The target is a TetR family transcriptional regulator from Actinomycetes.

Target sequence: MRTVDPVRHRERRMAIVGAALELFATQGLAGTTTAEIARAAGISSGALFHYFPSKRAVFLALFDADREEWDEAFAAARRQPDPWTALTGIVDRLAAEAAHPLMAGLVVEVLAQAHRDPEVAGLVAANDRRMLAGVAELVERMCRDGSADPGMPAATAARWVLTLTDAFQTRGYPEPDRDRAAEAATATLLIARVLRRTGPGSPGRPRRRTG

Starting minibinder: SEINLDGPLSLAGIIELGKEFKPFAKEFKEENADDEDEEESEEEKVEMDEAAFDAFREVMVARARQ

Structure prediction before any mutation:
């Protein structure tokens, strides 16, 4: 009999979390029962309790998954030699996430829980600090290589980059039909302007200098 | 579209993983359940659920390699 390894245990937890996130996005944490989660996940109540002792534990697990995703995304961004490419990759990832039809409802529920639950508030704040530090590092790299000159501290510029991307999720509720690809492209244009980026539209070293 | 289990998933991807697993698990259990009206113990239900997860993973890995 094969024993369950940690990687497969995590994958099973994520499938359960996925079913629960759909319920949380549509009917809220308070409006969801563990029986509904088990049914939505396609598993028995016994299997659900094997992985999660409560619906709150399922809800909190979204923050572990989110942290893991963004830790890897920023690790990859640090390996990218061009910090602008890394930054636009982060922005595109945020836009793609926000495009999921359930994401606006999930964000609303997360913020509602953060308002009433100090542990959730702390996790939201930790997520924000992680995002800010990662984006600020990319802006700092652009400043060091001369490709950006935002006229403000890198951390301040990073905060306003994230402020622009926060709108991807919050505009989903009042404007469900907006062209999200066009929105992401416009956000990238605005970010380049905030950073005063010297890129494709600026004079560069001509490639005809081959000798 | 493609769900890639080789690394962390976005929250949107996690939602889609759950949506794919449920119908798979239903079919898997129907194909592997007895025709009898036997009561299943809690332990048997959990074992069937774990088998469904294992089978699902094999399908997802094979699909990602295409």
């Amino acid at each position: 009999m094969r024993t369950v390894d940690p990687v497969r245990h995590r994958e099973r937890r994520m499938a359960i979390v996925g079913a629960a996130l759909e319920l949380f996005a549509t009917q809220g944490l308070a409006g969801t029962t563990t029986a509904e989660i088990a049914r939505a996940a396609g598993i028995s109540s016994g299997a659900l309790f094997h992985y999660f002792p409560s619906k709150r534990a399922v809800f909190l697990a979204l923050f572990d998954a989110d942290r893991e995703e963004w830790d890897e995304a920023f690790a990859a961004a640090r390996r990218q030699p061009d910090p602008w490419t890394a930054l636009t990759g982060i922005v595109d990832r945020l836009a793609a996430e926000a495009a999921h039809p359930l994401m606006a409802g999930l964000v609303v529920e997360v913020l509602a829980q953060a308002h009433r639950d100090p542990e959730v508030a702390g996790l939201v704040a930790a997520n924000d600090r992680r995002m800010l530090a990662g984006v600020a590092e990319l802006v700092e790299r652009m400043c060091r290589d001369g490709s950006a000159d935002p006229g403000m501290p890198a951390a301040t510029a990073a905060r306003w980059v994230l402020t622009l991307t926060d709108a991807f999720q919050t505009r989903g509720y009042p404007e469900p039909d907006r062209d999200r690809a066009a929105e992401a492209a416009t956000a990238t244009l605005l970010i380049a302007r905030v950073l005063r980026r010297t890129g494709p539209g600026s004079p560069g070293r001509p490639r005809r200098r081959t000798g | 579209s493609e769900i890639n289990l080789d690394g962390p998933l976005s929250l949107a991807g996690i939602i889609e993983l759950g949506k794919e697993f449920k119908p798979f698990a239903k079919e898997f259990k129907e194909e592997n359940a007895d025709d009898e009206d036997e009561e299943e113990s809690e332990e048997e239900k959990v074992e069937m659920d774990e088998a469904a997860f294992d089978a699902f993973r094999e399908v997802m890995v094979a699909r990602a390699r295409q």

Every structure and binding outcome described here is predicted by computation, not measured.

## Mutant 1: Ala12 and Ile15

With Ala12→Phe and Ile15→Ala in the binder's first helix, the modelled interface deteriorates sharply from the start. Ala12 originally rests against target His100, and Ile15 against target Leu21, His100 and Leu102. The mutant cannot be placed reliably. Added bulk may crowd the histidine, or the shortened side chain may leave a hydrophobic gap, but the effects cannot be separated.

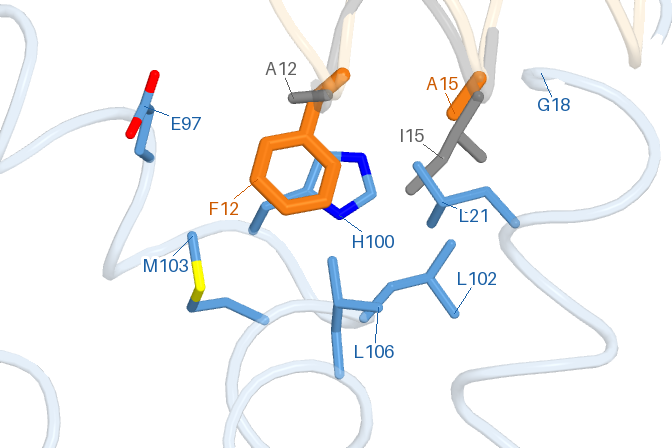
Ala12→Phe and Ile15→Ala near target Leu21, His100 and Leu102, with old side chains gray, new ones orange and target residues blue. Here and below, any dashes link polar atoms that lie close in one sampled model; the text counts only contacts that most of the models share.

## Mutant 2: Ile14 and Leu17

Ile14→Ala and Leu17→Ala are predicted to impair binding severely. In the first helix, Ile14 covers target Met14 and Val17, while Leu17 meets target Met14 and Ala15. No dependable binding mode remains, probably because alanines are too short to cover this nonpolar patch.

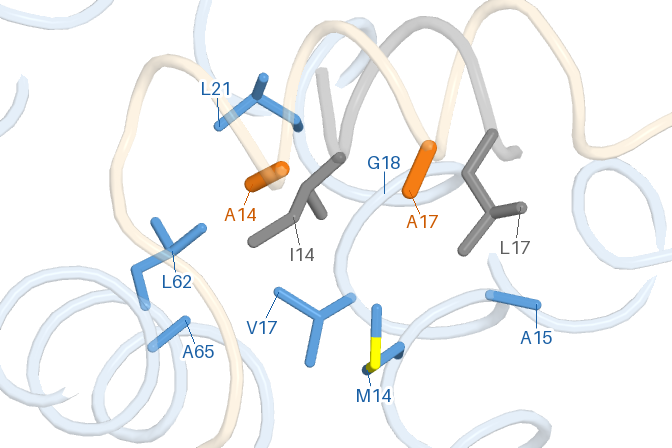
Ile14→Ala and Leu17→Ala beside target Met14, Ala15 and Val17.

## Mutant 3: Leu9 and Ala12

Leu9→Lys and Ala12→Lys make the modelled interface deteriorate badly. Loop residue Leu9 grazes target Arg10, Ala65 and Glu69, and Ala12 leans on target His100. Despite the nearby glutamate, the mutant finds no convincing placement. Perhaps partly burying the new charges costs more than they recover.

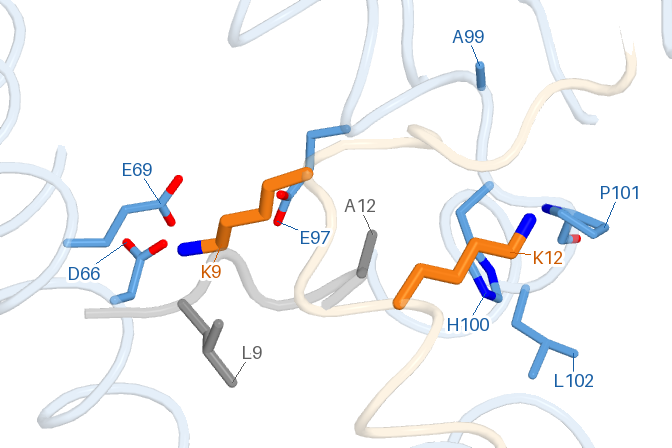
Leu9→Lys and Ala12→Lys overlaid on the earlier pose, near target Glu69, Glu97 and His100.

## Mutant 4: Arg57

Arg57→His, in the second helix, is predicted to improve binding and gives the new running best. Arginine forms a salt bridge with target Glu11 but holds its positive charge close to target Arg8. Histidine, usually neutral, hydrogen-bonds to both, which plausibly relieves the repulsion.

Elsewhere, binder Glu58 gains a salt bridge to target Arg8, and binder Glu50 settles against target Tyr51. Binder Leu11 lets go of target Leu62 and Glu97, and binder Ala12 leaves target His100.

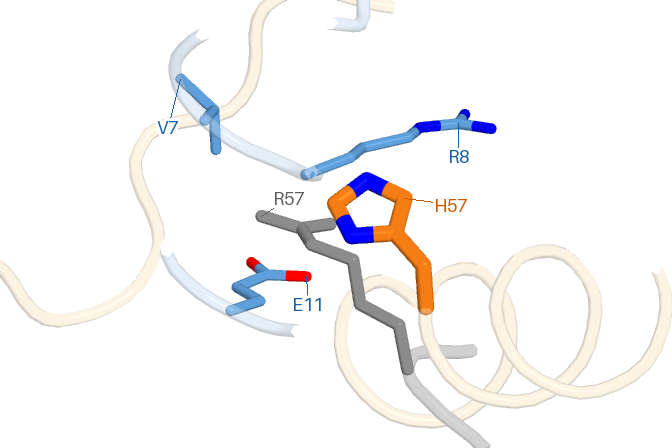
Arg57→His with target Val7, Arg8 and Glu11.

## Mutant 5: Asn4 and Gly18

Adding Asn4→Asp and Gly18→Ala to the His57 design causes a large deterioration of the modelled interface. Loop residue Asn4 has no lasting contact, while Gly18 in the first helix skims target Ala15, Gly18 and Ala19. The mutant's position is uncertain. In this background, an extra methyl group might disturb the close approach of the helices.

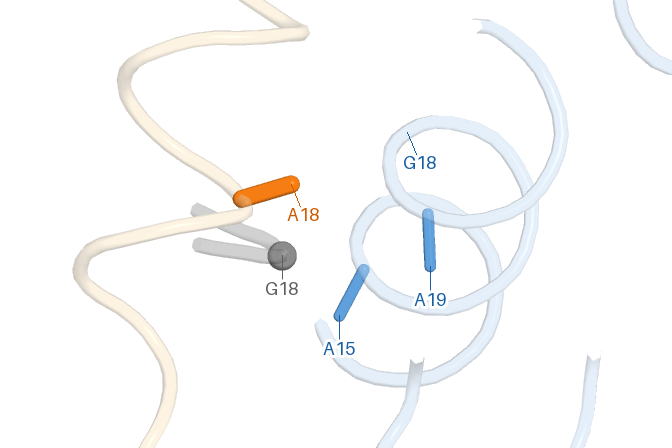
Gly18→Ala opposite target Ala15, Gly18 and Ala19.

## Mutant 6: Ser1 and Glu42

Ser1→Asp and Glu42→Ala leave predicted binding essentially unchanged and are not kept. Binder position 1 has no persistent contact either way. In the second helix, alanine gives up Glu42's hydrogen bond to the backbone of target Gly46, which suggests that this bond contributes little.

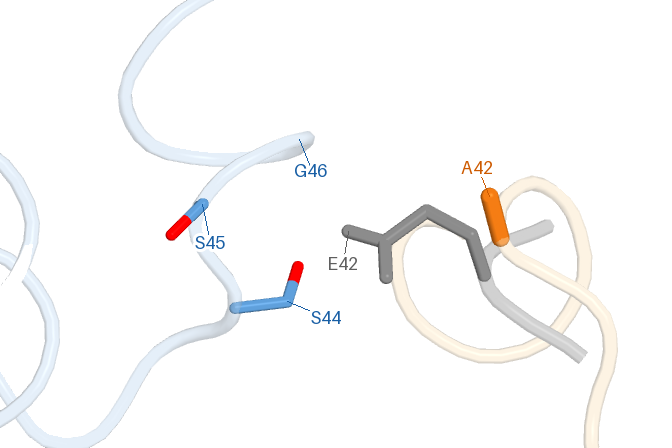
Glu42→Ala near target Ser44, Ser45 and Gly46.

## Mutant 7: Gly18 and His57

Together, Gly18→Trp and His57→Asp are predicted to impair binding greatly, and no trustworthy complex emerges. Tryptophan may be too large where glycine brushes target Ala15, Gly18 and Ala19. Aspartate replaces the histidine bonded to target Arg8 and Glu11 and could repel that glutamate. Either mutation could be responsible.

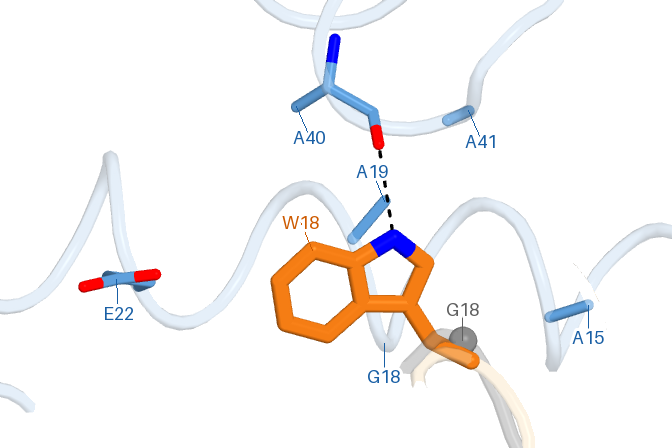
Gly18→Trp among target Ala15, Gly18, Ala19 and Glu22.

## Mutant 8: Gly18

With Gly18→Ala alone, the modelled interface deteriorates steeply. Glycine's light contact with target Ala15, Gly18 and Ala19 gives way to an unresolved arrangement. The current running best apparently accommodates even a methyl group poorly here, which is enough to account for mutant 5 without blaming Asp4.

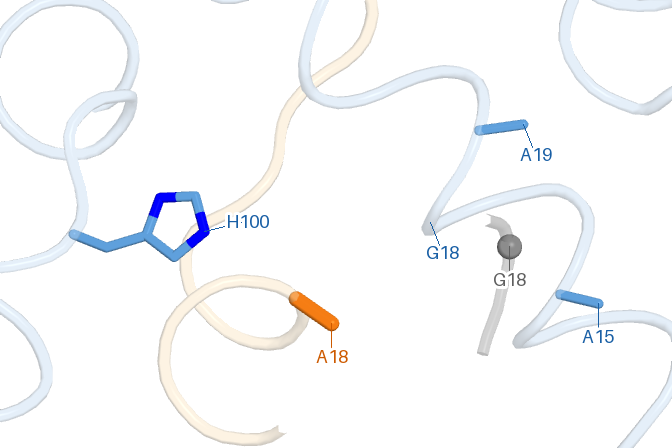
Gly18→Ala superimposed on the earlier pose, facing target Ala15, Gly18 and Ala19.

## Mutant 9: Glu2, Pro8 and Asp49

Glu2→Gln, Pro8→Asn and Asp49→Gln are predicted to impair binding heavily. Binder position 2 stays unengaged. In the same loop, Asn8 keeps proline's contacts with target Glu68, Glu69 and Glu72 and adds hydrogen bonds to target Arg10, Glu72 and the Glu68 backbone.

In the second helix, Gln49 still touches target Ile43 and Ala47 but lacks aspartate's hydrogen bonds to the side chain and backbone of target Ser44. Binder Phe21, Lys29 and Val46 also lose hold of target Ile43, Gly42 and Gly46, respectively. Loosening around this target loop seems to outweigh the new bonds.

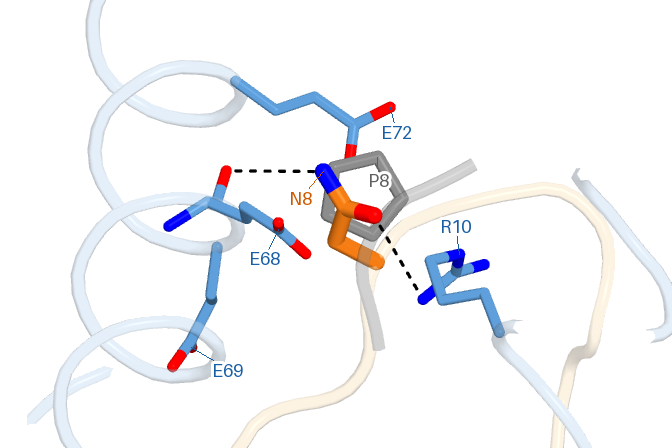
Pro8→Asn with target Arg10, Glu68, Glu69 and Glu72.

## Mutant 10: Gly7 and Glu36

The loop mutations Gly7→Lys and Glu36→Asp make little difference to the modelled interface, so the running best stands. Gly7 only grazes target Arg10, and Lys7 finds no regular partner. Binder position 36 has none before or after.

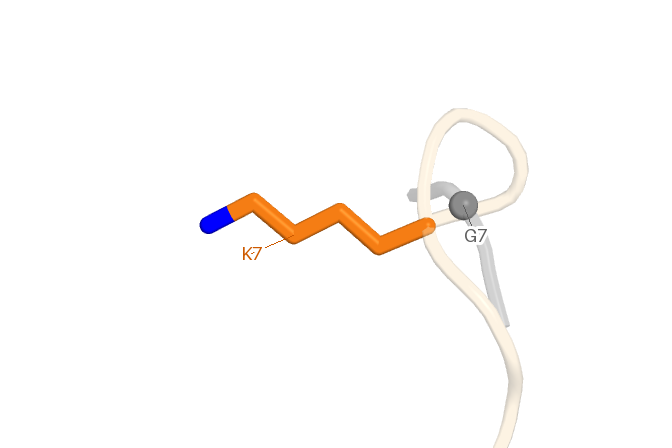
Gly7→Lys, with no target residue near enough to draw.

## Mutant 11: Pro8, Lys22 and His57

Under Pro8→His, Lys22→Tyr and His57→Trp, the modelled interface deteriorates drastically. Pro8 lies against target Glu68, Glu69 and Glu72, first-helix Lys22 meets target Ala40 and Ala41, and His57 bonds to target Arg8 and Glu11. Bulkier rings could disrupt any of these sites, but without a reliable placement the cause stays open.

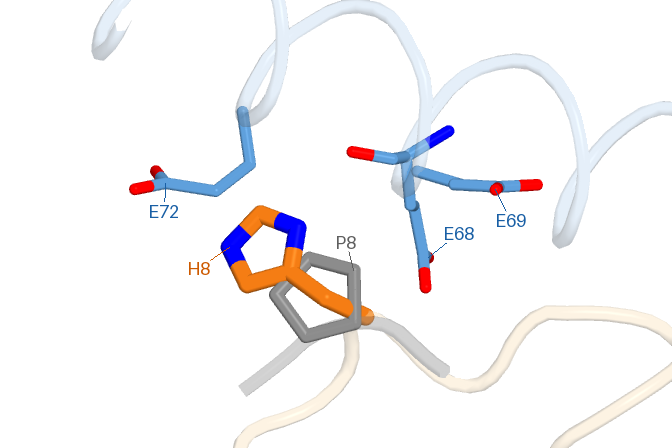
Pro8→His laid over the earlier pose, beside target Glu68, Glu69 and Glu72.

## Mutant 12: Leu5, Val46 and Phe53

Leu5→Ile, Val46→Glu and Phe53→Leu are predicted to impair binding by a wide margin. Binder loop position 5 loses a faint contact with target Glu11, while Glu46 in the second helix touches target Gly46 as valine does. Further along, Phe53 nestles against target Arg12, Ile16 and Ile43, whereas leucine meets target Arg12 and Tyr51 and misses the isoleucines. Binder Glu50 also loses its salt bridge to target Arg12. These losses may matter most, though no mutation is isolated.

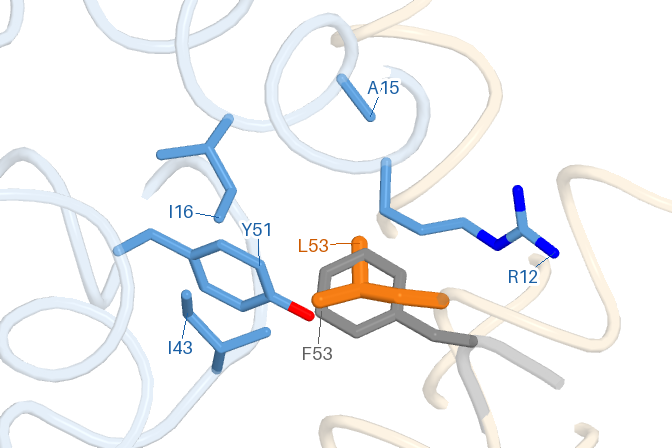
Phe53→Leu among target Arg12, Ile16, Ile43 and Tyr51.

## Mutant 13: Phe21

Phe21→Met, in the first helix, brings a major deterioration of the modelled interface. The phenyl ring sits on target Ile43, but methionine contacts target Ala15 instead, and binder Glu42 loses its bond to target Gly46. Since that bond looks dispensable in mutant 6, uncovering the isoleucine is the likelier cause.

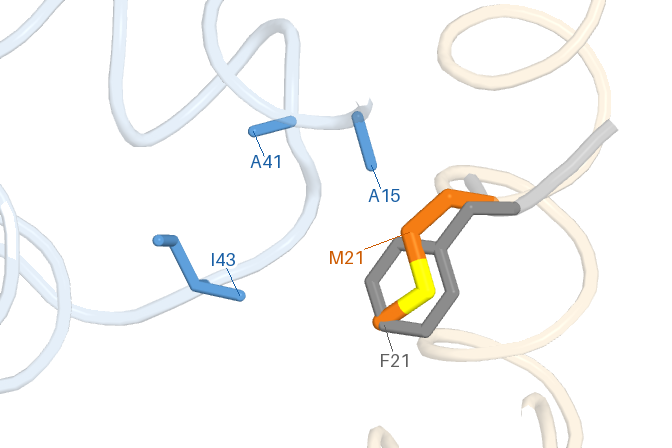
Phe21→Met near target Ala15, Ala41 and Ile43.

## Mutant 14: Asn4 and Gly13

With Asn4→Asp and Gly13→Gln, the modelled interface improves, and both join His57 in the running best. Neither position engages the target consistently before or after, so contacts do not explain the gain. Glutamine favors helices more than glycine does and might steady the first helix, but it is not tested alone.

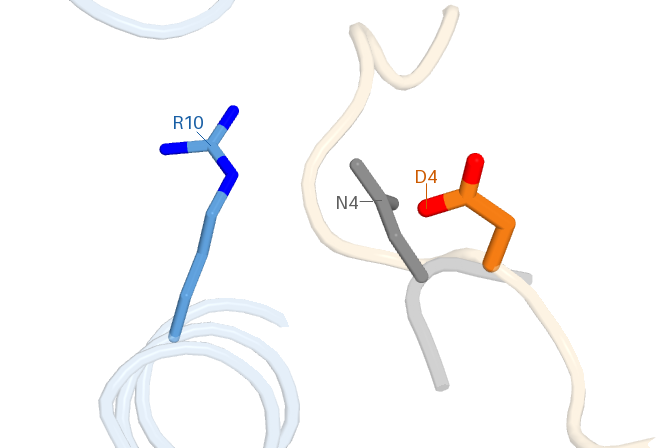
Asn4→Asp with target Arg10.

## Mutant 15: Ser10 and Asp49

Ser10→Val and Asp49→Met are predicted to impair binding severely, leaving no well-defined complex. Loop residue Ser10 merely brushes target Glu69, whereas Asp49 makes hydrogen bonds to target Ser44 that methionine cannot reproduce. As in mutant 9, suspicion falls on losing the aspartate, although valine may contribute.

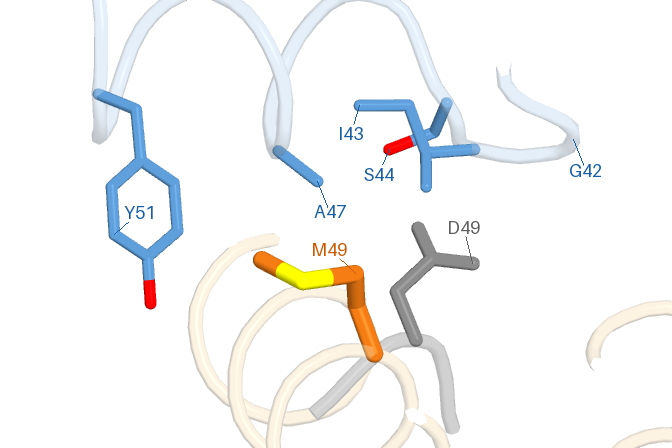
Asp49→Met beside target Ile43, Ser44 and Ala47.

## Mutant 16: Gly7, Gly18 and Glu40

Gly7→Lys, Gly18→Ala and Glu40→Met are predicted to improve binding, and all are kept. In the binder's loops, Lys7 grazes target Arg10 as glycine does, and position 40 remains without a stable contact. Ala18 now fits against target Ala15, Gly18 and Ala19, which glycine only skims.

That packing plausibly helps, yet the same alanine is very costly in mutant 8, and Asp4 does not rescue it in mutant 5. Its effect apparently depends on the surrounding sequence, perhaps Gln13, Lys7 or Met40, and the contacts do not reveal how.

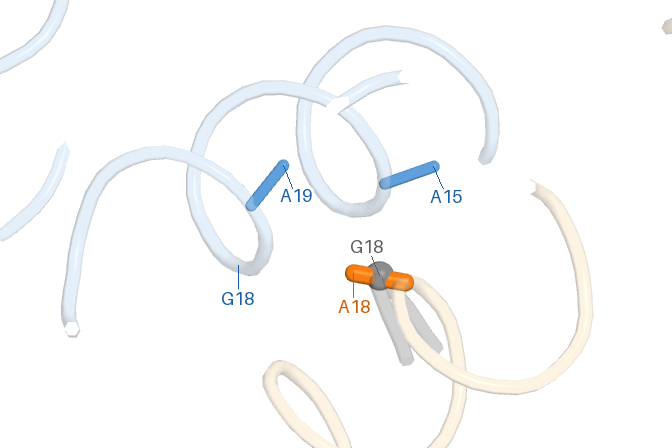
Gly18→Ala next to target Ala15, Gly18 and Ala19.

## What the predictions favor

Mutant 16 is the overall best, carrying Asn4→Asp, Gly7→Lys, Gly13→Gln, Gly18→Ala, Glu40→Met and Arg57→His. Its interface is modelled with confidence and is greatly improved over the start.

Final sequence: SEIDLDKPLSLAQIIELAKEFKPFAKEFKEENADDEDEEMSEEEKVEMDEAAFDAFHEVMVARARQ

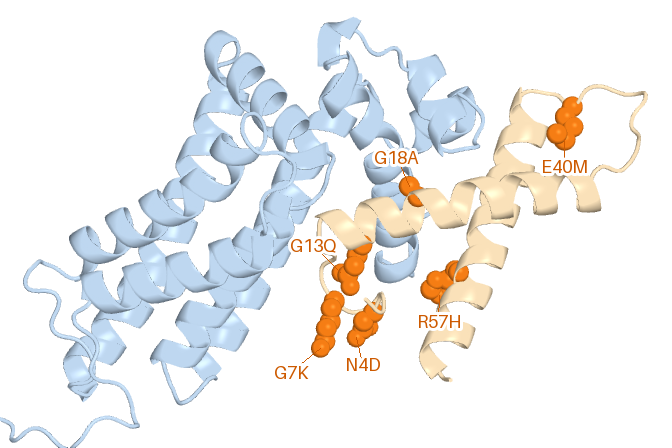
The final complex, with the target pale blue, the binder pale orange and side chains that differ from the start as orange spheres.

On the binder's first helix, the predictions favor large aliphatic side chains at positions 14, 15 and 17, covering target Met14, Ala15, Val17 and Leu21. Phenylalanines at binder positions 21 and 53 suit target Ile43, with the more direct evidence for Phe21. Binder position 18 is best kept small, with glycine or alanine preferred according to the background.

On the second helix, they favor Asp49 for hydrogen bonding to target Ser44, and histidine over arginine at position 57, beside target Arg8 and Glu11. Acidic residues at binder positions 50, 54 and 58 pair with target Arg8 or Arg12, though none is tested by mutation.

The models disfavor methionine at binder position 21. They also disfavor combinations that trim the hydrophobic face, replace Asp49, or put bulky residues at positions 12 and 18. Extra hydrogen bonds from the binder's opening loop are no guarantee of better predicted binding when the hold around target Ile43 and Ser44 is weakened.